# Side-chain swaps in a minibinder against a nuclease domain

The site posed a problem of mixed chemistry. Leucine, tyrosine and valine side chains lay on loops of the target, among charged residues and backbone groups able to form hydrogen bonds. A binder covering such a surface has to fit its nonpolar parts while compensating any polar group it takes away from water.

The target was the Phage-Barnase-EndoU-ColicinE5/D-RelE like nuclease 4 domain-containing protein, represented by a sequence that may be a single domain of it: MENMENFEVYRNPNYSEKMKLQRFFTQLQIAASFFKEHFVGKIMYYETEIESVELHFSPTNFMHLCGVDYQKGAGSFFDDCLNKHVIIDELKIKKDGTTMQKLQVLGSIEELLGEHVHLTGSGRYLYLEFDYALRTRKQILALTLKETSRKIVPQSLLDLKRKTVFPKGQKVISIYSKHLQTSELFYYLKD

The starting design was a helical minibinder of 64 residues: QKKIYSADDVDKYTDEEILELLQQIIAKGDKKQFRKALKNKKFRKFMKDYLDDNEIARIYRHLL

Predicted starting complex, target first:
Amino acid sequence: MENMENFEVYRNPNYSEKMKLQRFFTQLQIAASFFKEHFVGKIMYYETEIESVELHFSPTNFMHLCGVDYQKGAGSFFDDCLNKHVIIDELKIKKDGTTMQKLQVLGSIEELLGEHVHLTGSGRYLYLEFDYALRTRKQILALTLKETSRKIVPQSLLDLKRKTVFPKGQKVISIYSKHLQTSELFYYLKD
Amino acid sequence: QKKIYSADDVDKYTDEEILELLQQIIAKGDKKQFRKALKNKKFRKFMKDYLDDNEIARIYRHLL
Repeated sequence: MENMENFEVYRNPNYSEKMKLQRFFTQLQIAASFFKEHFVGKIMYYETEIESVELHFSPTNFMHLCGVDYQKGAGSFFDDCLNKHVIIDELKIKKDGTTMQKLQVLGSIEELLGEHVHLTGSGRYLYLEFDYALRTRKQILALTLKETSRKIVPQSLLDLKRKTVFPKGQKVISIYSKHLQTSELFYYLKD
Repeated sequence: QKKIYSADDVDKYTDEEILELLQQIIAKGDKKQFRKALKNKKFRKFMKDYLDDNEIARIYRHLL
């Protein structure tokens, strides 16, 4: 499933698509910096009245969330985004046409640390099956999550286009991080 | 207790129920139910209003 999708899901962008990708390089830097500052090296806790999720984000998750395949590899993609050194000729995009939608919603990624986040358990959206999902109240974006081993990791970023049919779930009432090395806690939302 | 949705009942469904019908059709690869659902004007309007062109094209490739 995931392996087959990654293997045959990407193609080379044409000239027009390369121009569009280049317009997102600043947004990619901002988004990569956001994940580095708030998620990398930490466990991110999202809590509702009835459940809690421990989100583990690594730098290698970023490439897939952006809907691209980078020939230098996922870790290099994150680093090159941070430093605004992305090499356009190393990028492939998704055949299903979702790459630009994912890049468009990266500009709103800060909403995942705000007051209007909802968490749902296992579900499906069209062809995507997930173990959890975070979505914004106004349905700007969702981040689906997959449980692997004993970690919950990011799976896919979705542009919801303010659609009303994505599962809403429960209101998130607490968002905080725990630093993996120092155990320091930092609260983004405390209720 | 999961509800089973049918293409015969689309006129009675909310948008959320139409999405559930579509997702059941996708999960089973049920081309017959999909073609039956496409005969319903409300279902076609749901697809046009709530899915983008890429999602529609993928569904058509899979089920038609």

Every structure and binding outcome here was predicted by computation, and none was measured. Each variant carried one swap and was compared with the template, meaning the best design up to that point.

1. Q23N, in the binder's helix 1, was predicted to enhance affinity greatly over the starting template. Glutamine had rested against target R124 and L126 and hydrogen-bonded to the backbone of the latter. Asparagine kept that bond and the contact with target R124, and also bonded to the R124 backbone. Being one methylene shorter, it probably placed its amide at a better distance from this stretch of main chain. Binder L19 also gained contact with target Y125, and binder L22 with target L126. This variant became the template.

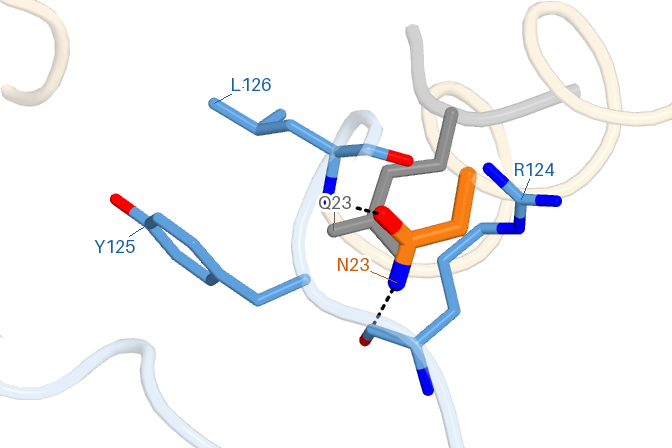
Q23N beside target R124, Y125 and L126, with the old side chain in gray, the new one in orange and the target's residues in blue. Each close-up shows one of several predicted models, with close polar atoms joined by dashes; the discussion ignores those that don't recur across predictions.

2. After H62L, in helix 4, the binder showed a large loss in predicted affinity relative to the template. Histidine had both lain against target Y127 and hydrogen-bonded to it. Leucine offers nonpolar surface but no side-chain hydrogen bond, which may explain the loss, although the variant could not be placed reliably on the target. H62 was retained.

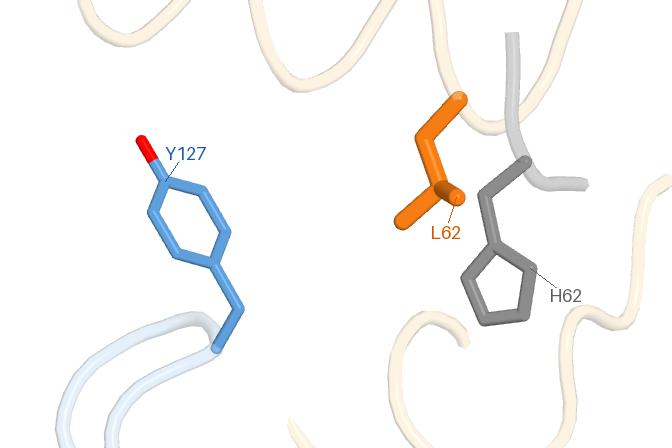
H62L shown with target Y127.

3. The modelled binding outcome for A27Y, in helix 1, was a large loss against the template. Alanine had only grazed target R124, and the tyrosine variant gave no dependable binding geometry. A rigid aromatic ring may have been too bulky for this edge of the interface, but there were no new contacts to confirm that. The swap was dropped.

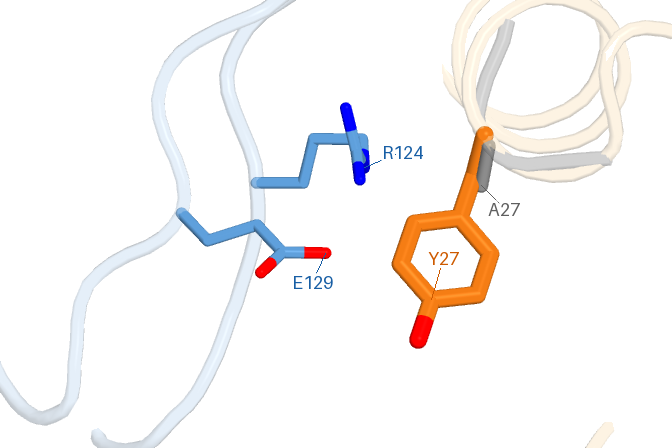
A27Y laid onto the template's pose, near target R124 and E129.

4. Carrying H62K, the binder was expected to form a much weaker interaction than the template did. The histidine's contacts with target Y127 gave way to an uncertain placement of the whole binder. Lysine can donate hydrogen bonds, so this result and the leucine result together suggested that the position needed the shape and bonding geometry of the imidazole ring. Histidine stayed.

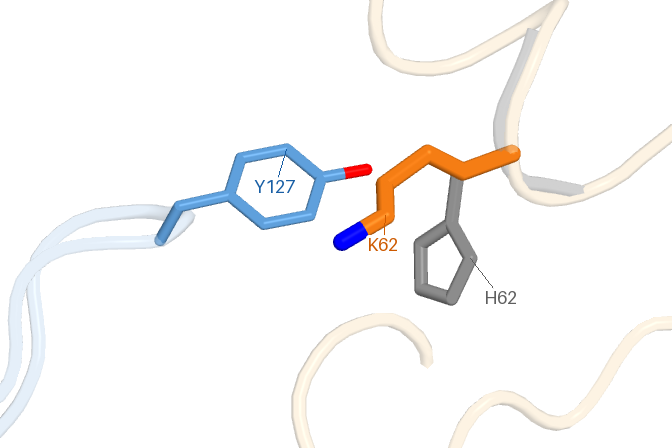
H62K shown with target Y127.

5. Computed against the template, D15W in helix 1 was strongly negative for binding. Aspartate had made only glancing contact with target V165. Tryptophan found no consistent partner on the target, and the binder adopted a different pose. The large indole may have been incompatible with the earlier arrangement, and it was not kept.

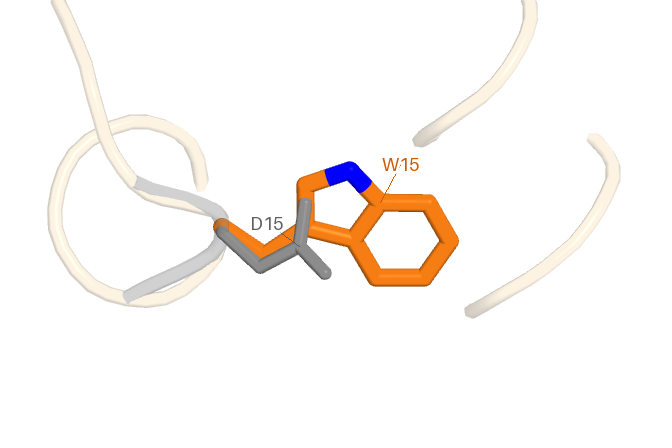
D15W with the old binder laid onto the new pose and no target residue near enough to be drawn.

6. D15N, compared with the template, was predicted to enhance affinity. Asparagine brushed target V165 as lightly as aspartate had, so the contacts did not explain the gain. One possibility was that removing a charge without adding bulk made it easier to sit beside a nonpolar side chain. The new template carried D15N and Q23N.

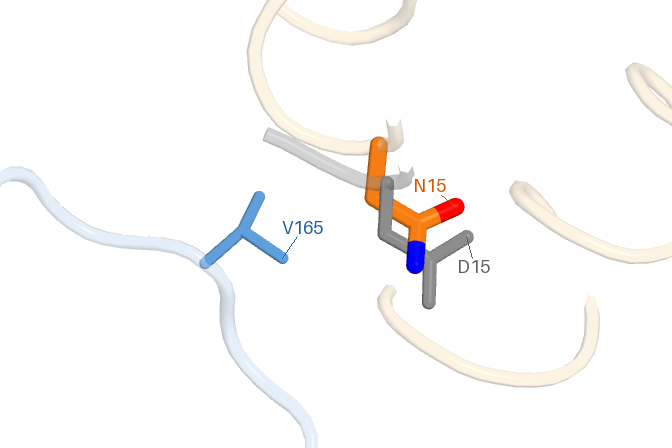
D15N shown with target V165.

7. After N23Q, which restored the starting residue, predicted affinity fell far below the template's. Glutamine spread across target R124, Y125 and L126 and still bonded to the L126 backbone, but the bond to the R124 backbone was gone. Agreement with the first variant supported the inference that amide placement mattered more here than breadth of contact. N23 remained.

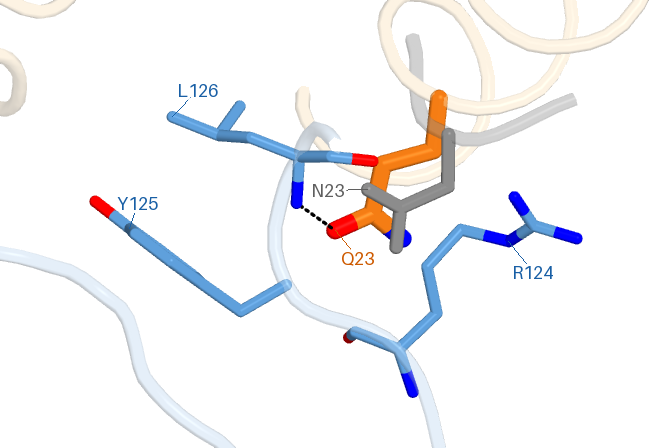
N23Q beside target R124, Y125 and L126.

8. For Y50Q, in helix 3, the modelled outcome relative to the template was a gain. Tyrosine had leaned on target K163 and V165. Glutamine kept the valine contact and hydrogen-bonded to both the backbone and the side chain of target T164, so a flexible amide seemed to suit this loop better than a ring. Elsewhere, binder N15 settled against target V165, and binder D52 formed a salt bridge with target K163. Y50Q joined D15N and Q23N in the template.

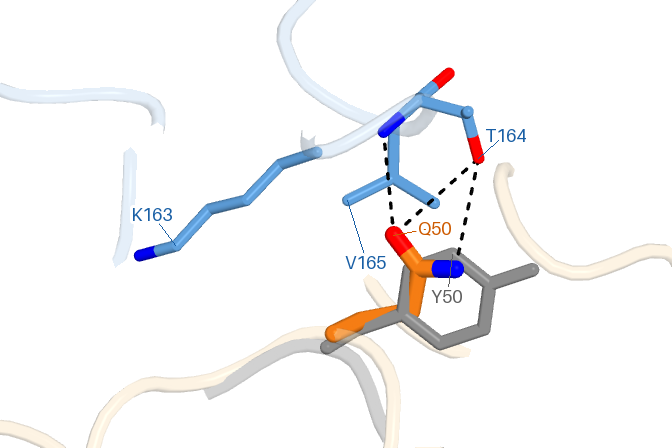
Y50Q beside target K163, T164 and V165.

9. Carrying N15D, the binder formed a predicted interaction that roughly matched the template's. Asparagine's packing against target V165 dwindled to a light touch with aspartate, at no evident cost. The advantage of asparagine seen alongside Y50 thus did not reappear alongside Q50, suggesting that it depended on the rest of the interface. The template kept N15.

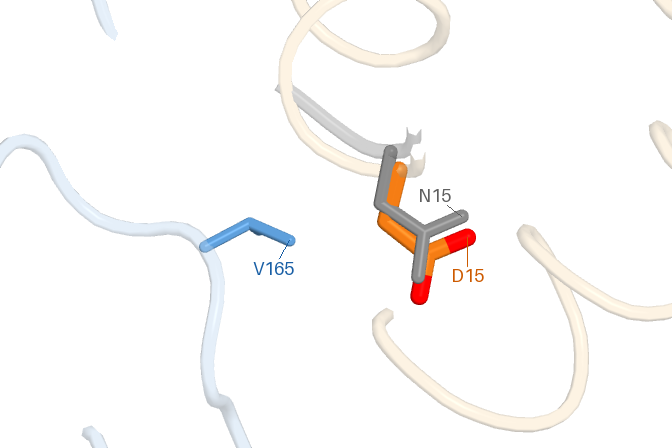
N15D shown with target V165.

10. The computed effect of Q50N, set against the template, was negative for binding. Asparagine still hydrogen-bonded to target T164, but lost glutamine's bond to that residue's backbone and its contact with target V165. Binder N15 also slipped off that valine. The shortening that had helped at position 23 apparently left this amide with too little reach, and Q50 was retained.

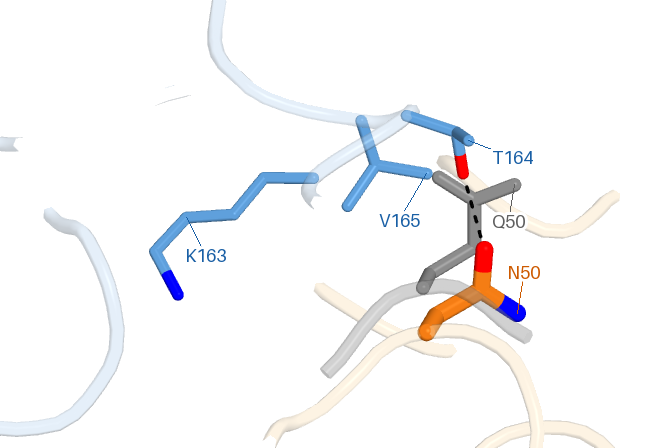
Q50N beside target K163, T164 and V165.

11. R58Y, in helix 4, was predicted to reduce affinity compared with the template. Arginine had lain against target Y127. Tyrosine kept that contact, reached target F7 and D96, and hydrogen-bonded to the F7 backbone. However, binder I59 lost its packing on target Y127, and binder H62 lost its hydrogen bond to the same residue. The added contacts seemed worth less than those they displaced, and R58 stayed.

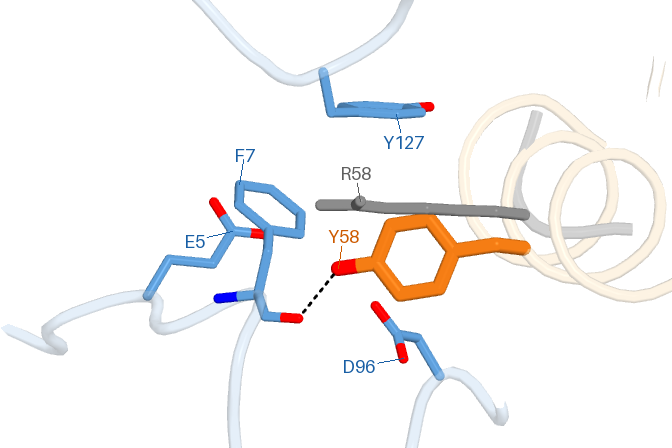
R58Y among target E5, F7, D96 and Y127.

12. After L51E, in the loop between helices 3 and 4, the binder showed a steep drop in modelled affinity from the template. Leucine had made a hydrophobic contact with target L126, whereas the glutamate variant had no trustworthy pose. Stripping water from a carboxylate to set it against a leucine is costly, which was a plausible cause. The swap was discarded.

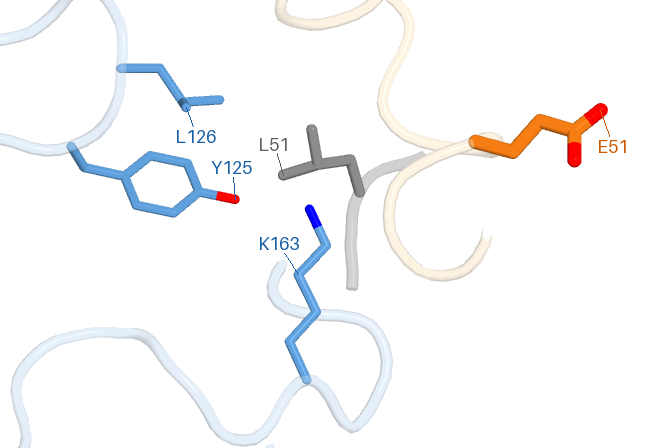
L51E laid onto the template's pose, near target Y125, L126 and K163.

13. The predicted outcome for F46Y, in helix 3, was a loss relative to the template. Phenylalanine had packed against target V165, which tyrosine only skimmed. Binder N15 and Q50 also lost contact with that valine, Q50 now resting on target T164, and binder E55 stopped packing on target Y125. The added hydroxyl probably fitted poorly in this nonpolar spot and shifted its neighbours. F46 was kept.

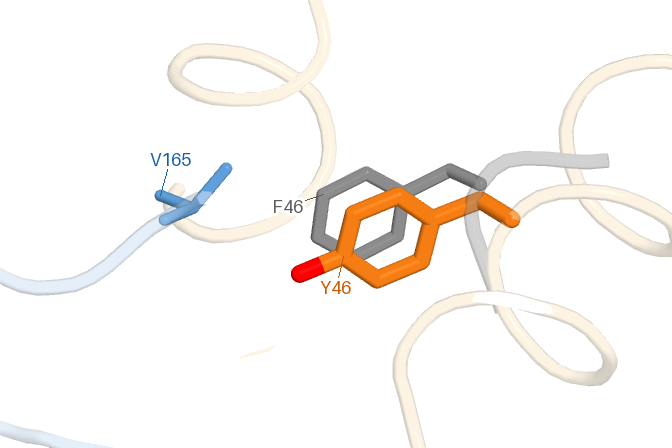
F46Y shown with target V165.

14. With L22Y in helix 1, the binder was expected to hold the target far more weakly than the template did. Leucine had sat against target L126, and with tyrosine no convincing complex emerged. The larger ring and its polar tip may not have fitted the space that leucine filled. The template was unchanged.

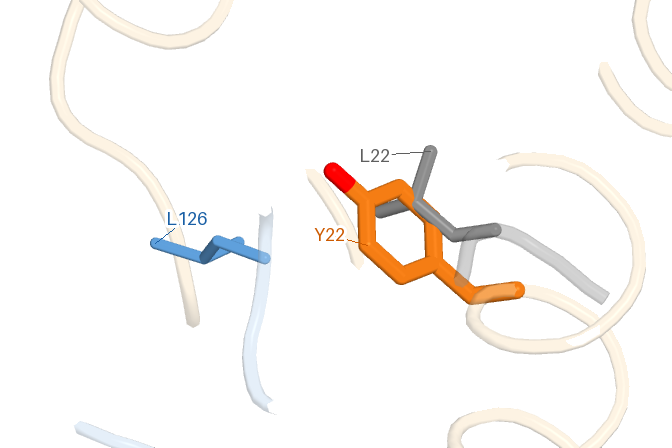
L22Y shown with target L126.

15. Computed against the template, I26F in helix 1 came out strongly negative for binding. Isoleucine had spanned target L126 and Y127, while phenylalanine met only the tyrosine. Binder E55 lost its hydrogen bond and packing with target Y125, and binder I59 parted from target Y127. New contacts, from binder L19 to target L126 and a hydrogen bond from binder N54 to target Q101, did not compensate. The ring appeared to have forced a poorer overall fit, and I26 remained.

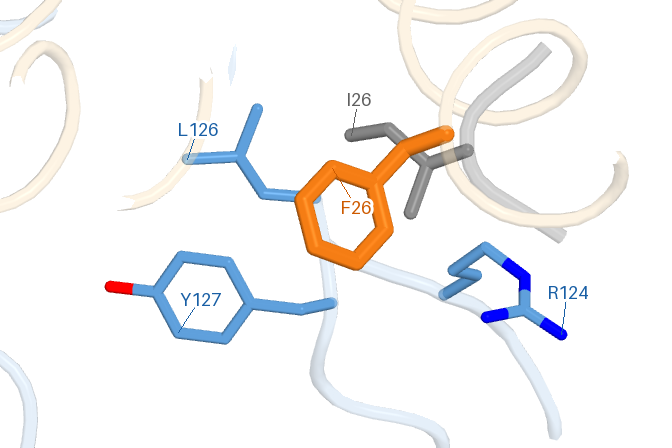
I26F beside target R124, L126 and Y127.

16. R58F, compared with the template, was predicted to reduce affinity sharply. Like tyrosine, phenylalanine added target F7 and D96 to arginine's contact with target Y127, and again that tyrosine lost its packing with binder I59 and its hydrogen bond with binder H62. Binder N15 also left target V165. Either ring seemed to disturb helix 4, and phenylalanine's inability to bond to the target's F7 backbone may explain its larger penalty. Arginine was retained.

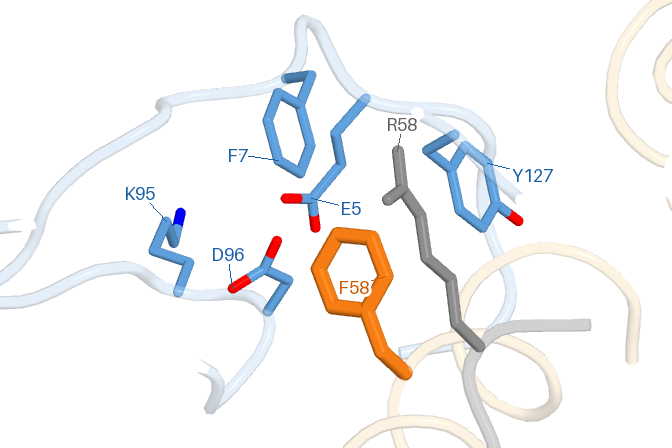
R58F among target E5, F7, K95, D96 and Y127.

17. After A27Q, the binder showed approximate parity with the template in predicted affinity. Glutamine lay against target R124, which alanine had hardly reached, while binder N15 lost its contact with target V165. The position apparently had room for a flexible side chain, unlike the tyrosine tried earlier, but the added contact brought no net benefit. A27 stayed.

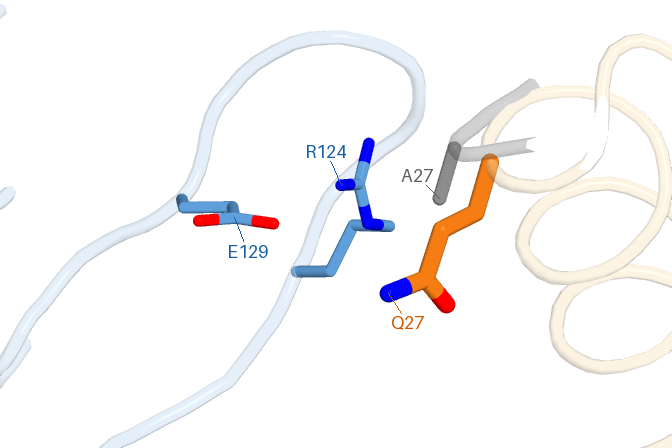
A27Q near target R124 and E129.

18. The modelled outcome for I59L, in helix 4, was a wash against the template. Leucine rested on target Y127 as isoleucine had, suggesting that either branching pattern could supply the nonpolar surface. Binder N15 again came away from target V165 without an evident penalty. The template kept I59.

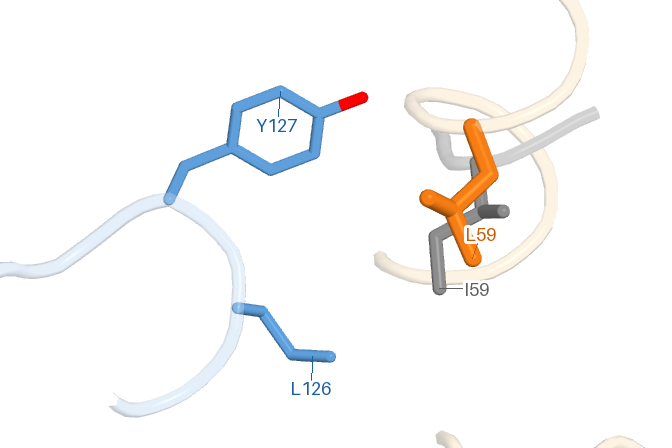
I59L beside target L126 and Y127.

The best design overall was variant 8, which carried D15N, Q23N and Y50Q and was predicted to bind far better than the start, with a confidently modelled interface. Its sequence was: QKKIYSADDVDKYTNEEILELLNQIIAKGDKKQFRKALKNKKFRKFMKDQLDDNEIARIYRHLL

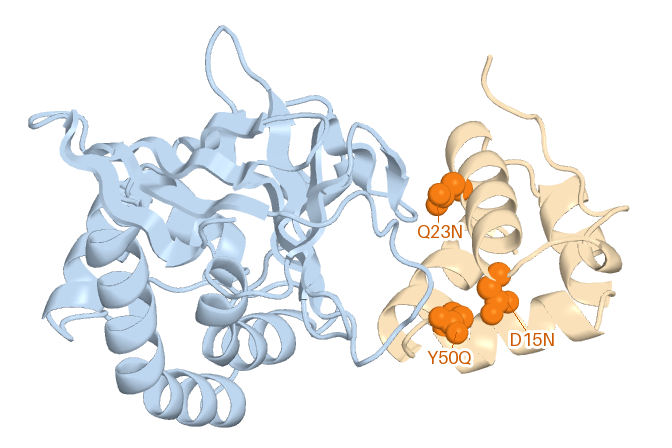
The whole final complex, with the target in pale blue, the binder in pale orange and the side chains from D15N, Q23N and Y50Q as orange spheres.

The predictions favored a close fit to the target's stretch from R124 to Y127. Binder position 23 was best served by asparagine, whose short amide bonded to the backbone of target R124 and L126. The aliphatic binder residues L22, I26 and L51 covered target L126. Around target Y127, the preferred binder residues were histidine at 62, arginine at 58 and either isoleucine or leucine at 59.

At the target loop holding T164 and V165, the predictions favored the longer amide of glutamine at binder position 50 and phenylalanine at 46. Binder positions 15 and 27 were more permissive: asparagine matched or bettered aspartate at the former, and alanine and glutamine were comparable at the latter. Binder L19 added packing, and binder D52 and E55 formed salt bridges with target K163, though no swap tested their importance.

The changes to avoid, on these predictions, were aromatic rings at binder positions 15, 22, 26, 27 and 58, a negative charge at 51, an added hydroxyl at 46, and leucine or lysine at 62. The models favored amides of a length matched to the nearby target backbone, with the packing around target L126 and Y127 left intact.